# Mutating a helical minibinder against a fish dUTPase

The target was deoxyuridine 5'-triphosphate nucleotidohydrolase (dUTPase) from ray-finned fish (Actinopteri), the enzyme that hydrolyses dUTP to dUMP. The site was a patch of loops, strands and a short stretch of helix, mixing aromatic and charged side chains.

Target sequence: MEGKGFITRQKGDASHTVSEAVGGIANSPSKRLRTETDPVPVKSILKFAKLSENATVPTKGSVRAAGYDLYSAYDYSIAPLDKVIVKTDIQIAVPAGCYGRVAPRSGLAAKHFIDVGAGVVDEDYRGNVGVVLFNFSKDTFEVKKGDRVAQLICEKICYPELEQLDTLDETVRGDGGFGSTGRN

Starting binder: DEAEREWLEENLEFKQQAYARFEEEEEESEDEDDREFLQWLMRKIRRMMRLARRQLEEIDEAEANQ

Structure prediction before any mutation:
């Protein structure tokens, strides 16, 4: 059997994939970055490691489950209308081109009114994955070590470069309106 | 069932009271960050209230089909 960090933006060296620059760049200043020289189809694998003996291995409920269950590494009590950050004591490496989304599991929301704070695990984040839980019920909610507290879903995204223009007064807005108006 | 209905009703009432309190606090706050957080919290509470109401409707429908 094989299950955050809230505020999980942590940049590390990217292991990458492609042509010109080798990934994982040495600490030499000004060294040209290079990625993989050979585009190989990457098997979709979520890599993980335990950060302590308290961690529980992420699991899937079924082959077609959207994500891997994440488990609490410790005990917590969440007072009504309060929150905690639950440590999983797991670090992860999502597949290239993905980020990890920490998402609710339906049992907590439907049964206990517990919500998962939006969480993004960036592709290069290697810290402890934490789960922010909010208690929207009138009762104190107890989390025990080994409880399933969220799921981790790997989602493909793109990484656009930012381009600043002097102005957008050209008719790009008309085109960017996607069939809507946008012109005066 | 009856125990689930009672729990849902109590939690709905709790959330309604909390929402009203937070709405009042949001109107009185001079700190934009506090207002943004209160607005976010109120949106989450409304979603949970909708969930509770839906579950109560499902219980009512199940009982009506008995």
């Amino acid at each position: 059997m094989e299950g955050k960090g809230f505020i999980t933006r942590q940049k590390g060296d990217a292991s990458h994939t492609v042509s010109e620059a080798v990934g994982g760049i040495a600490n030499s200043p000004s060294k040209r970055l290079r990625t993989e020289t050979d585009p190989v189809p990457v098997k979709s694998i979520l890599k993980f490691a335990k950060l302590s003996e308290n961690a529980t291995v992420p699991t899937k409920g079924s082959v077609r489950a959207a994500g891997y269950d994440l488990y609490s590494a410790y005990d917590y009590s969440i007072a009504p209308l309060d929150k905690v950050i639950v440590k999983t004591d797991i670090q992860i490496a999502v597949p290239a081109g993905c980020y990890g989304r920490v998402a609710p599991r339906s049992g907590l929301a439907a049964k206990h009114f517990i919500d998962v704070g939006a969480g993004v695990v960036d592709e290069d984040y290697r810290g402890n994955v934490g789960v922010v839980l909010f208690n929207f019920s009138k009762d104190t909610f107890e989390v025990k070590k080994g409880d399933r507290v969220a799921q981790l879903i790997c989602e493909k995204i793109c990484y656009p470069e930012l381009e600043q223009l002097d102005t957008l007064d050209e008719t790009v807005r008309g085109d960017g309106g996607f069939g809507s108006t946008g012109r005066n | 069932d009856e125990a689930e209905r009672e729990w849902l009703e109590e939690n709905l009432e709790f959330k309604q009271q909390a929402y009203a309190r937070f709405e009042e606090e949001e109107e009185e706050s001079e700190d934009e960050d506090d207002r943004e957080f209160l607005q976010w919290l109120m949106r989450k509470i409304r979603r949970m209230m909708r969930l509770a109401r839906r579950q109560l409707e499902e219980i009512d429908e199940a009982e009506a089909n008995q």

All structures and binding effects here were computed, and none of the binders was made or assayed.

The binder had 66 residues, so every higher residue number below belongs to the target. Its first helix lay across target L81, F113 and the loop from F136 to D139. Its second covered F113, F134 and F136 and reached A110 and D115. Each candidate was built on and compared with the reference, the best design up to that point.

## M48F

With M48F, in the second helix, the binder was predicted to bind much more tightly. The methionine had rested against target F113, D115 and F136, and the phenylalanine kept all three while adding A109. A broad, rigid ring probably filled the space by the two target aromatics better than a flexible chain. This candidate became the reference.

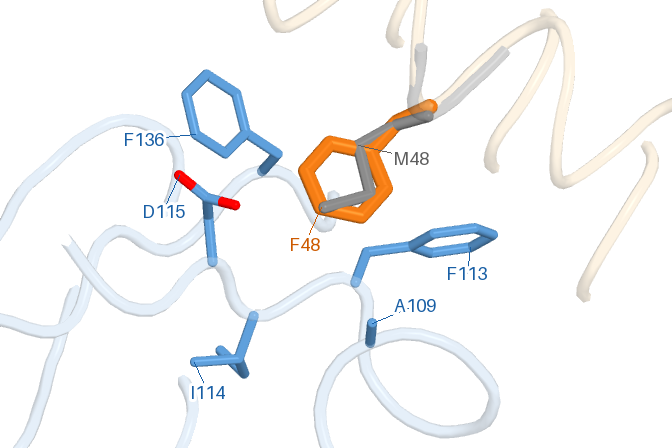
M48F with target A109, F113, I114, D115 and F136, showing the old side chain in gray, the new in orange and target residues in blue. Throughout, dashed lines are the polar contacts of just the one model drawn; the description keeps to bonds found in a majority of the models.

## F37Y

F37Y, also in the second helix, made binding more likely, by the model, and was carried forward. The phenylalanine had no lasting contact, while the tyrosine just grazed target K83 and F134. The hydroxyl may have offered a polar partner near the lysine, though such light contact explained little.

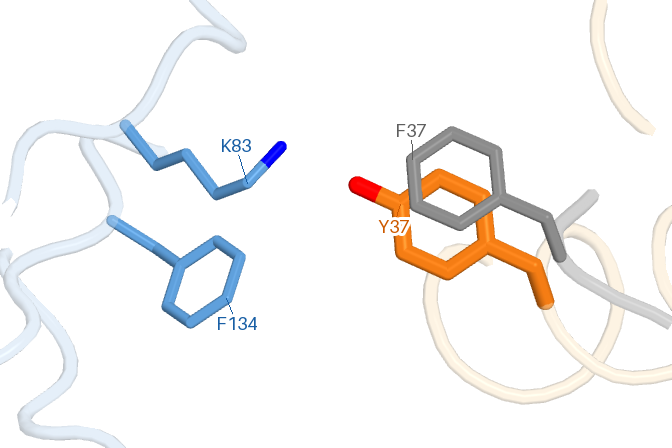
F37Y beside target K83 and F134.

## W7E, L8M and E10Q

A candidate combining W7E, L8M and E10Q in the first helix was predicted to bind far more weakly and was dropped. W7 had lain against target F113 and hydrogen-bonded to D139. Glutamate gave up both, forming a salt bridge with K138 but bringing its negative charge close to D139.

Q10 still touched K138 without the old salt bridge, and M8 stayed on F113. Binder F14 also lost target P80, and L51 lost F113. Lost aromatic packing and charge repulsion were plausible causes, but their shares could not be separated.

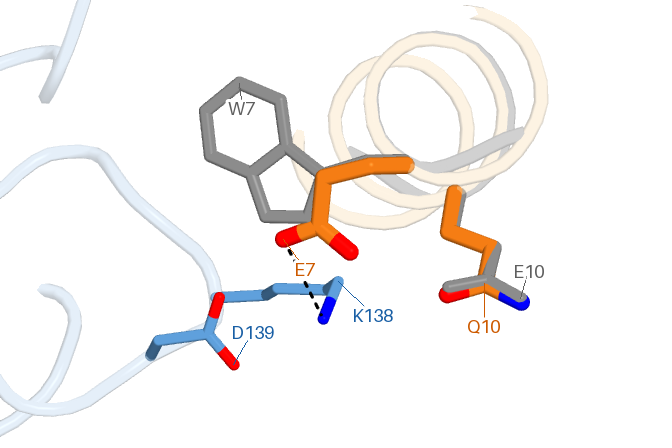
W7E and E10Q with target K138 and D139, the old binder superposed on the new pose.

## F14L, A18G and F22Y

Together, F14L, A18G and F22Y left the binder far less likely to bind, by the model, so the reference stood. All three first-helix positions had met target L81, A18 only faintly, and F14 had also covered P80, S137 and K138. The candidate could not be placed reliably, leaving its contacts unknown. Removing the F14 ring or loosening the helix with glycine could each have contributed.

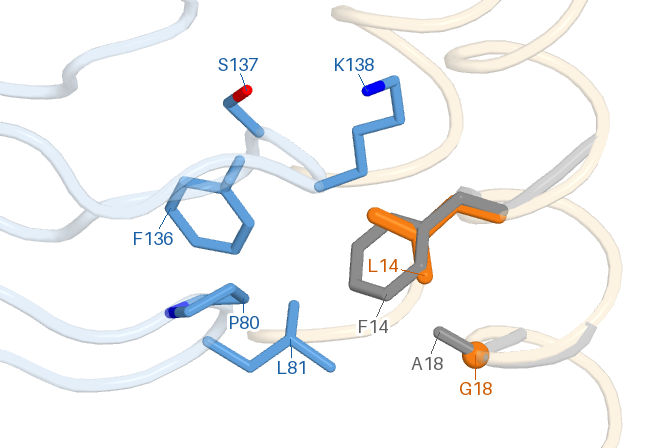
F14L and A18G superposed on the earlier design's pose, with target P80, L81, F136, S137 and K138.

## D1N

D1N left predicted binding about the same and was not kept. Neither residue, in the loop at the binder's N terminus, held a contact with the target.

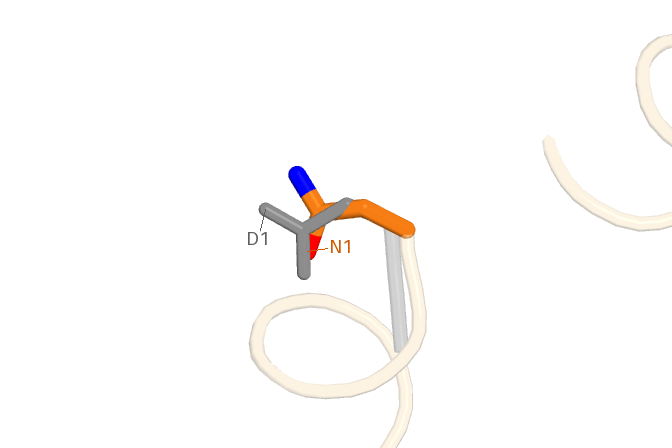
D1N, with no target residue near enough to draw.

## E4R

The charge reversal E4R, early in the first helix, made little difference to predicted binding. Neither side chain engaged the target steadily, and a hydrogen bond from binder N11 to target S137 disappeared at no evident cost. The reference was unchanged.

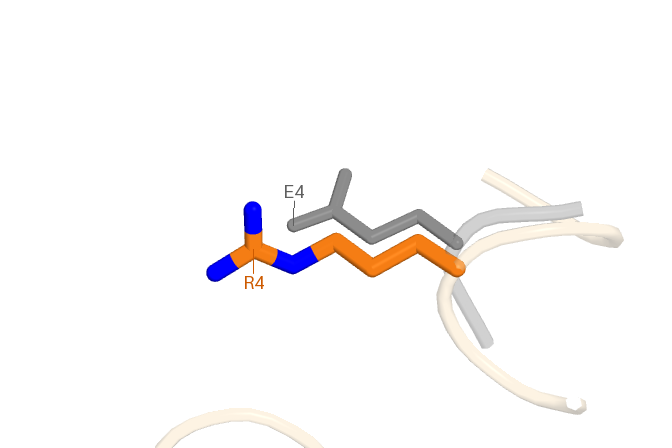
E4R, with no target residue within drawing range.

## K44L

Much weaker binding was predicted for K44L, in the second helix, and the lysine stayed. It had lain along target D115 and F136 and formed a salt bridge with D115, whereas leucine kept only F136. Lysine apparently suited this spot by offering both a hydrocarbon stem for the ring and a positive tip for the carboxylate.

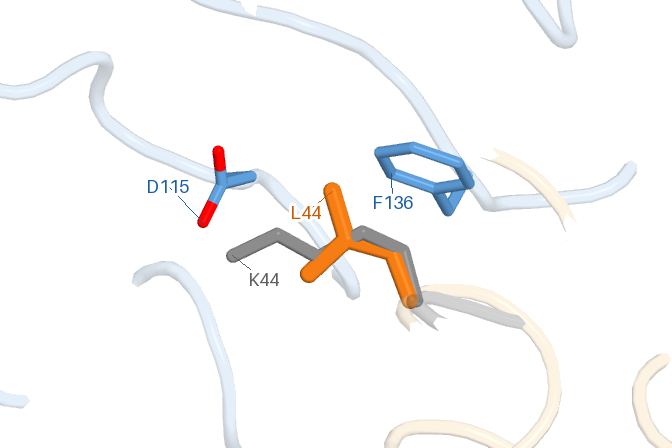
K44L with target D115 and F136, the old binder superposed on the new pose.

## W7Y

The W7Y candidate was predicted to bind more weakly and was set aside. Tyrosine still met target F113, but traded the hydrogen bond to D139 for one to the K111 backbone. Binder L8 and L51 both lost F113, suggesting that the larger indole had helped seat its neighbours around that ring.

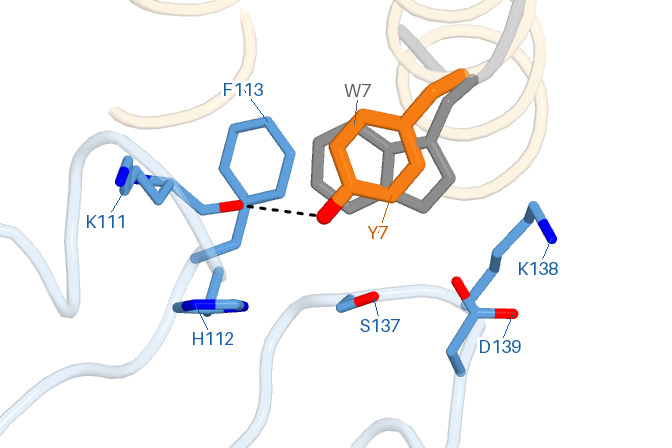
W7Y among target K111, H112, F113, S137, K138 and D139.

## E4R, K15L and W40F

A candidate combining E4R, K15L and W40F was predicted to bind more tightly and became the reference. R4 now leaned on target K111 and hydrogen-bonded to the backbone of A110 and K111. In the same helix, L15 kept F113 and replaced the lysine's hydrogen bond to the F136 backbone with packing against that residue. In the second helix, F40 retained F134 but lost the tryptophan's contact with F136.

Binder W7 and N11 both gained packing against S137, and N11 exchanged its hydrogen bond to S137 for one to the F136 backbone. Leucine plausibly suited the two target phenylalanines, but no single mutation could take the credit, and E4R alone had been neutral.

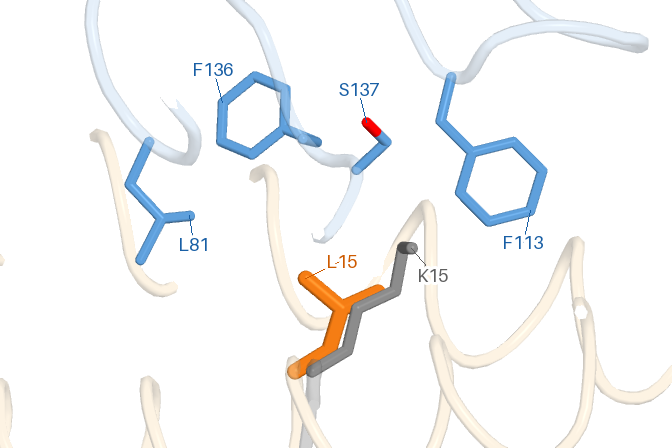
K15L with target L81, F113, F136 and S137.

## R4Q, E10S and N11F

Introducing R4Q, E10S and N11F in the first helix made binding much less likely, by the model, and none was kept. Q4 let go of target A110 and K111, while S10 lost the salt bridge and only brushed K138. F11 touched F113 and F136 through K138, but could not make the asparagine's hydrogen bonds to the F136 and K138 backbone.

Binder L8 and L15 also came off F113, and W7 off S137. The added bulk seemed a poor exchange for the polar contacts lost across the three positions.

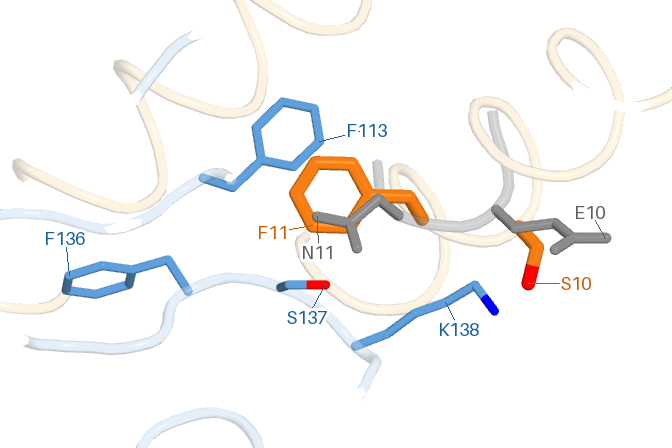
N11F and E10S against target F113, F136, S137 and K138.

## Q55M

Predicted binding hardly moved with Q55M, and the reference stood. This second-helix glutamine had hydrogen-bonded to the target A110 backbone, whereas methionine only skimmed A110 and F113. That bond therefore seemed dispensable.

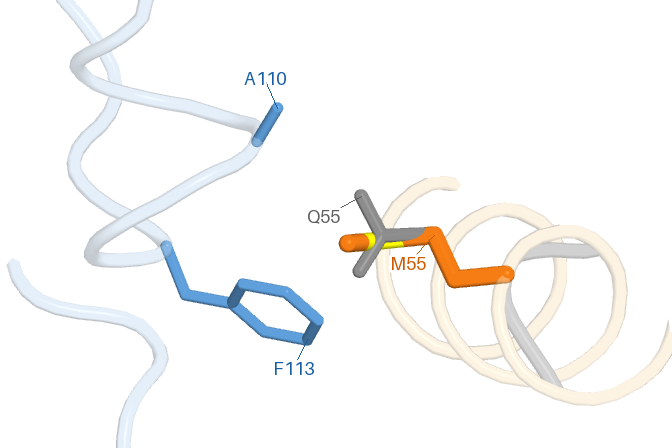
Q55M near target A110 and F113.

## E10Y, N11S and F48I

The set E10Y, N11S and F48I was predicted to bind far more weakly and was discarded. Y10 touched target K138 without a salt bridge. S11 kept F113 but lost S137 and both backbone hydrogen bonds, and I48 kept F113 and F136 but lost A109 and D115. Elsewhere, binder A18 settled against L81 and L15 left F113. Any of the three mutations might have been costly, as each removed an interaction.

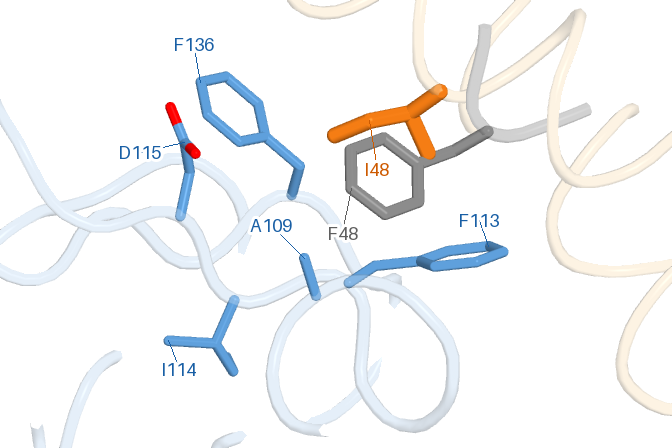
F48I with target A109, F113, I114, D115 and F136.

## Y37R

With Y37R, the binder was about as likely to bind, by the model, and tyrosine was retained. In this reference Y37 hydrogen-bonded to target K83 and rested on F134, while arginine made no stable contact. The contacts did not explain why losing these cost so little when F37Y had helped.

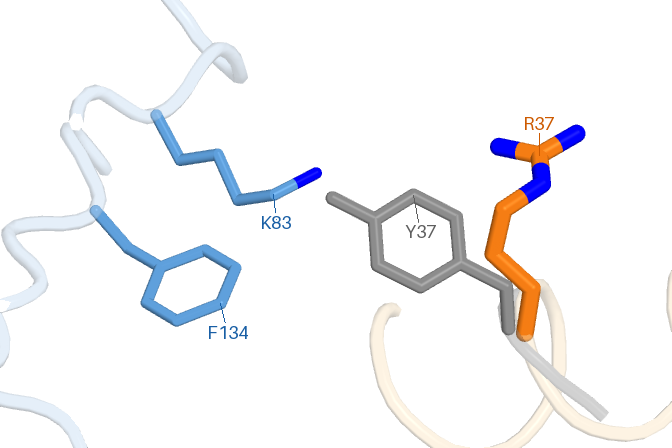
Y37R beside target K83 and F134.

## D60A

D60A had no appreciable effect on predicted binding and was not adopted. Near the end of the second helix, neither residue engaged the target.

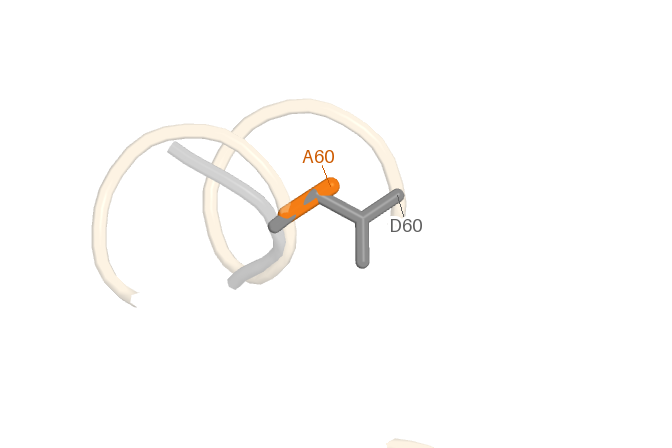
D60A, with no target residue close enough to show.

## I45A

Shortening a second-helix side chain with I45A left predicted binding much as before, so isoleucine stayed. Its packing against target F136 dwindled to a light touch, while binder A18 gained contact with L81. The other binder residues around F136 may have covered it sufficiently.

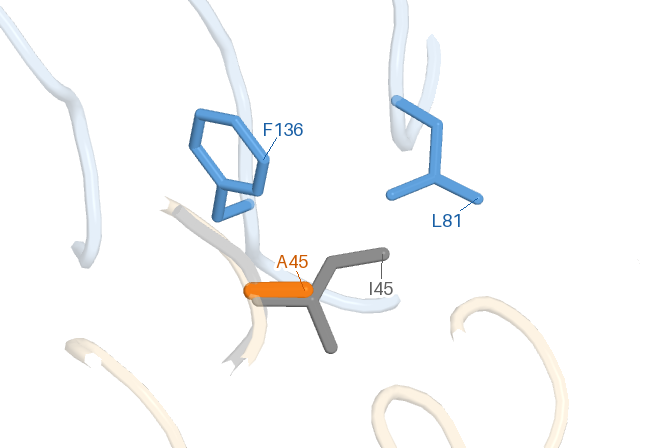
I45A with target L81 and F136.

## F48Y

F48Y was predicted to bind about as tightly as the reference and did not replace it. Tyrosine preserved the contacts with target A109, F113, D115 and F136 and added a hydrogen bond to D115. The ring was probably what mattered, with the new bond perhaps only repaying the cost of taking the hydroxyl out of water.

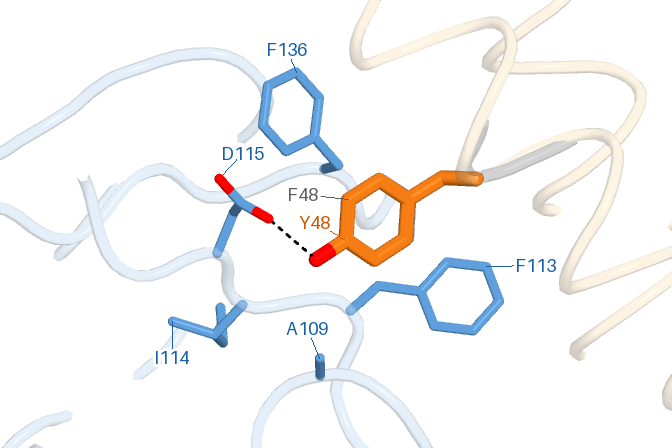
F48Y among target A109, F113, I114, D115 and F136.

## E24A

E24A, in the first helix, was essentially neutral for predicted binding and was not kept. Neither glutamate nor alanine had a persistent target contact.

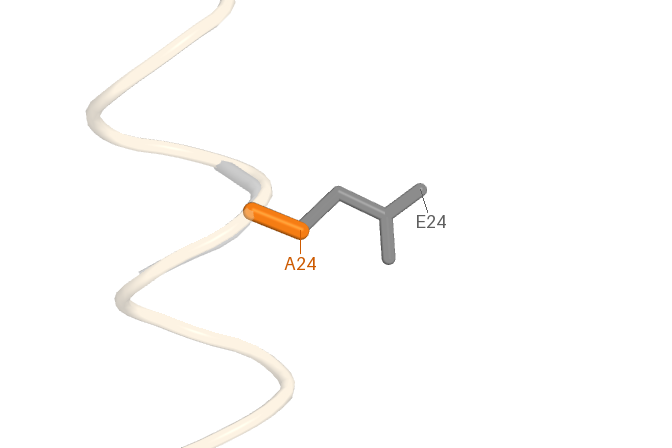
E24A with the old binder superposed on the new pose and no target residue near enough to draw.

## The design with E4R, K15L, F37Y, W40F and M48F

The best design overall carried these five mutations. It was predicted to bind much more tightly than the starting binder, with a confidently modelled interface.

Final binder: DEARREWLEENLEFLQQAYARFEEEEEESEDEDDREYLQFLMRKIRRFMRLARRQLEEIDEAEANQ

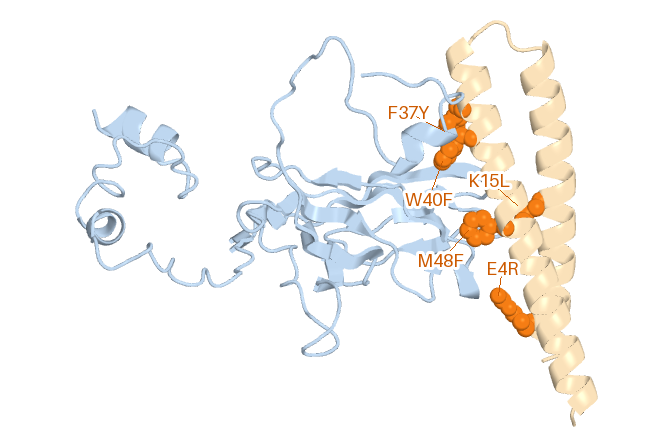
The whole final complex, with the target pale blue, the binder pale orange and side chains that differ from the start as orange spheres.

The predictions favored a binder that enclosed target F113 and F136 in hydrophobic side chains. The clearest case was an aromatic ring at binder position 48, either phenylalanine or tyrosine. Tryptophan was preferred to tyrosine at 7, and L15 helped or was at least tolerated in the company of R4 and F40. Tyrosine outdid phenylalanine at 37, although arginine later served about as well.

Among polar contacts, the predictions most clearly favored binder K44 opposite target D115. They also pointed to E10 for pairing with K138, N11 for bonding to the loop backbone and F14 for covering P80 and L81, though that evidence came only from combined mutations. Positions 1, 24, 45, 55 and 60 tolerated the substitutions tried. The changes to avoid, by the model, were a hydrophobic replacement for K44, a smaller ring at 7, and combinations that stripped the first helix of its aromatic packing or its polar hold on the target loop from F136 to D139.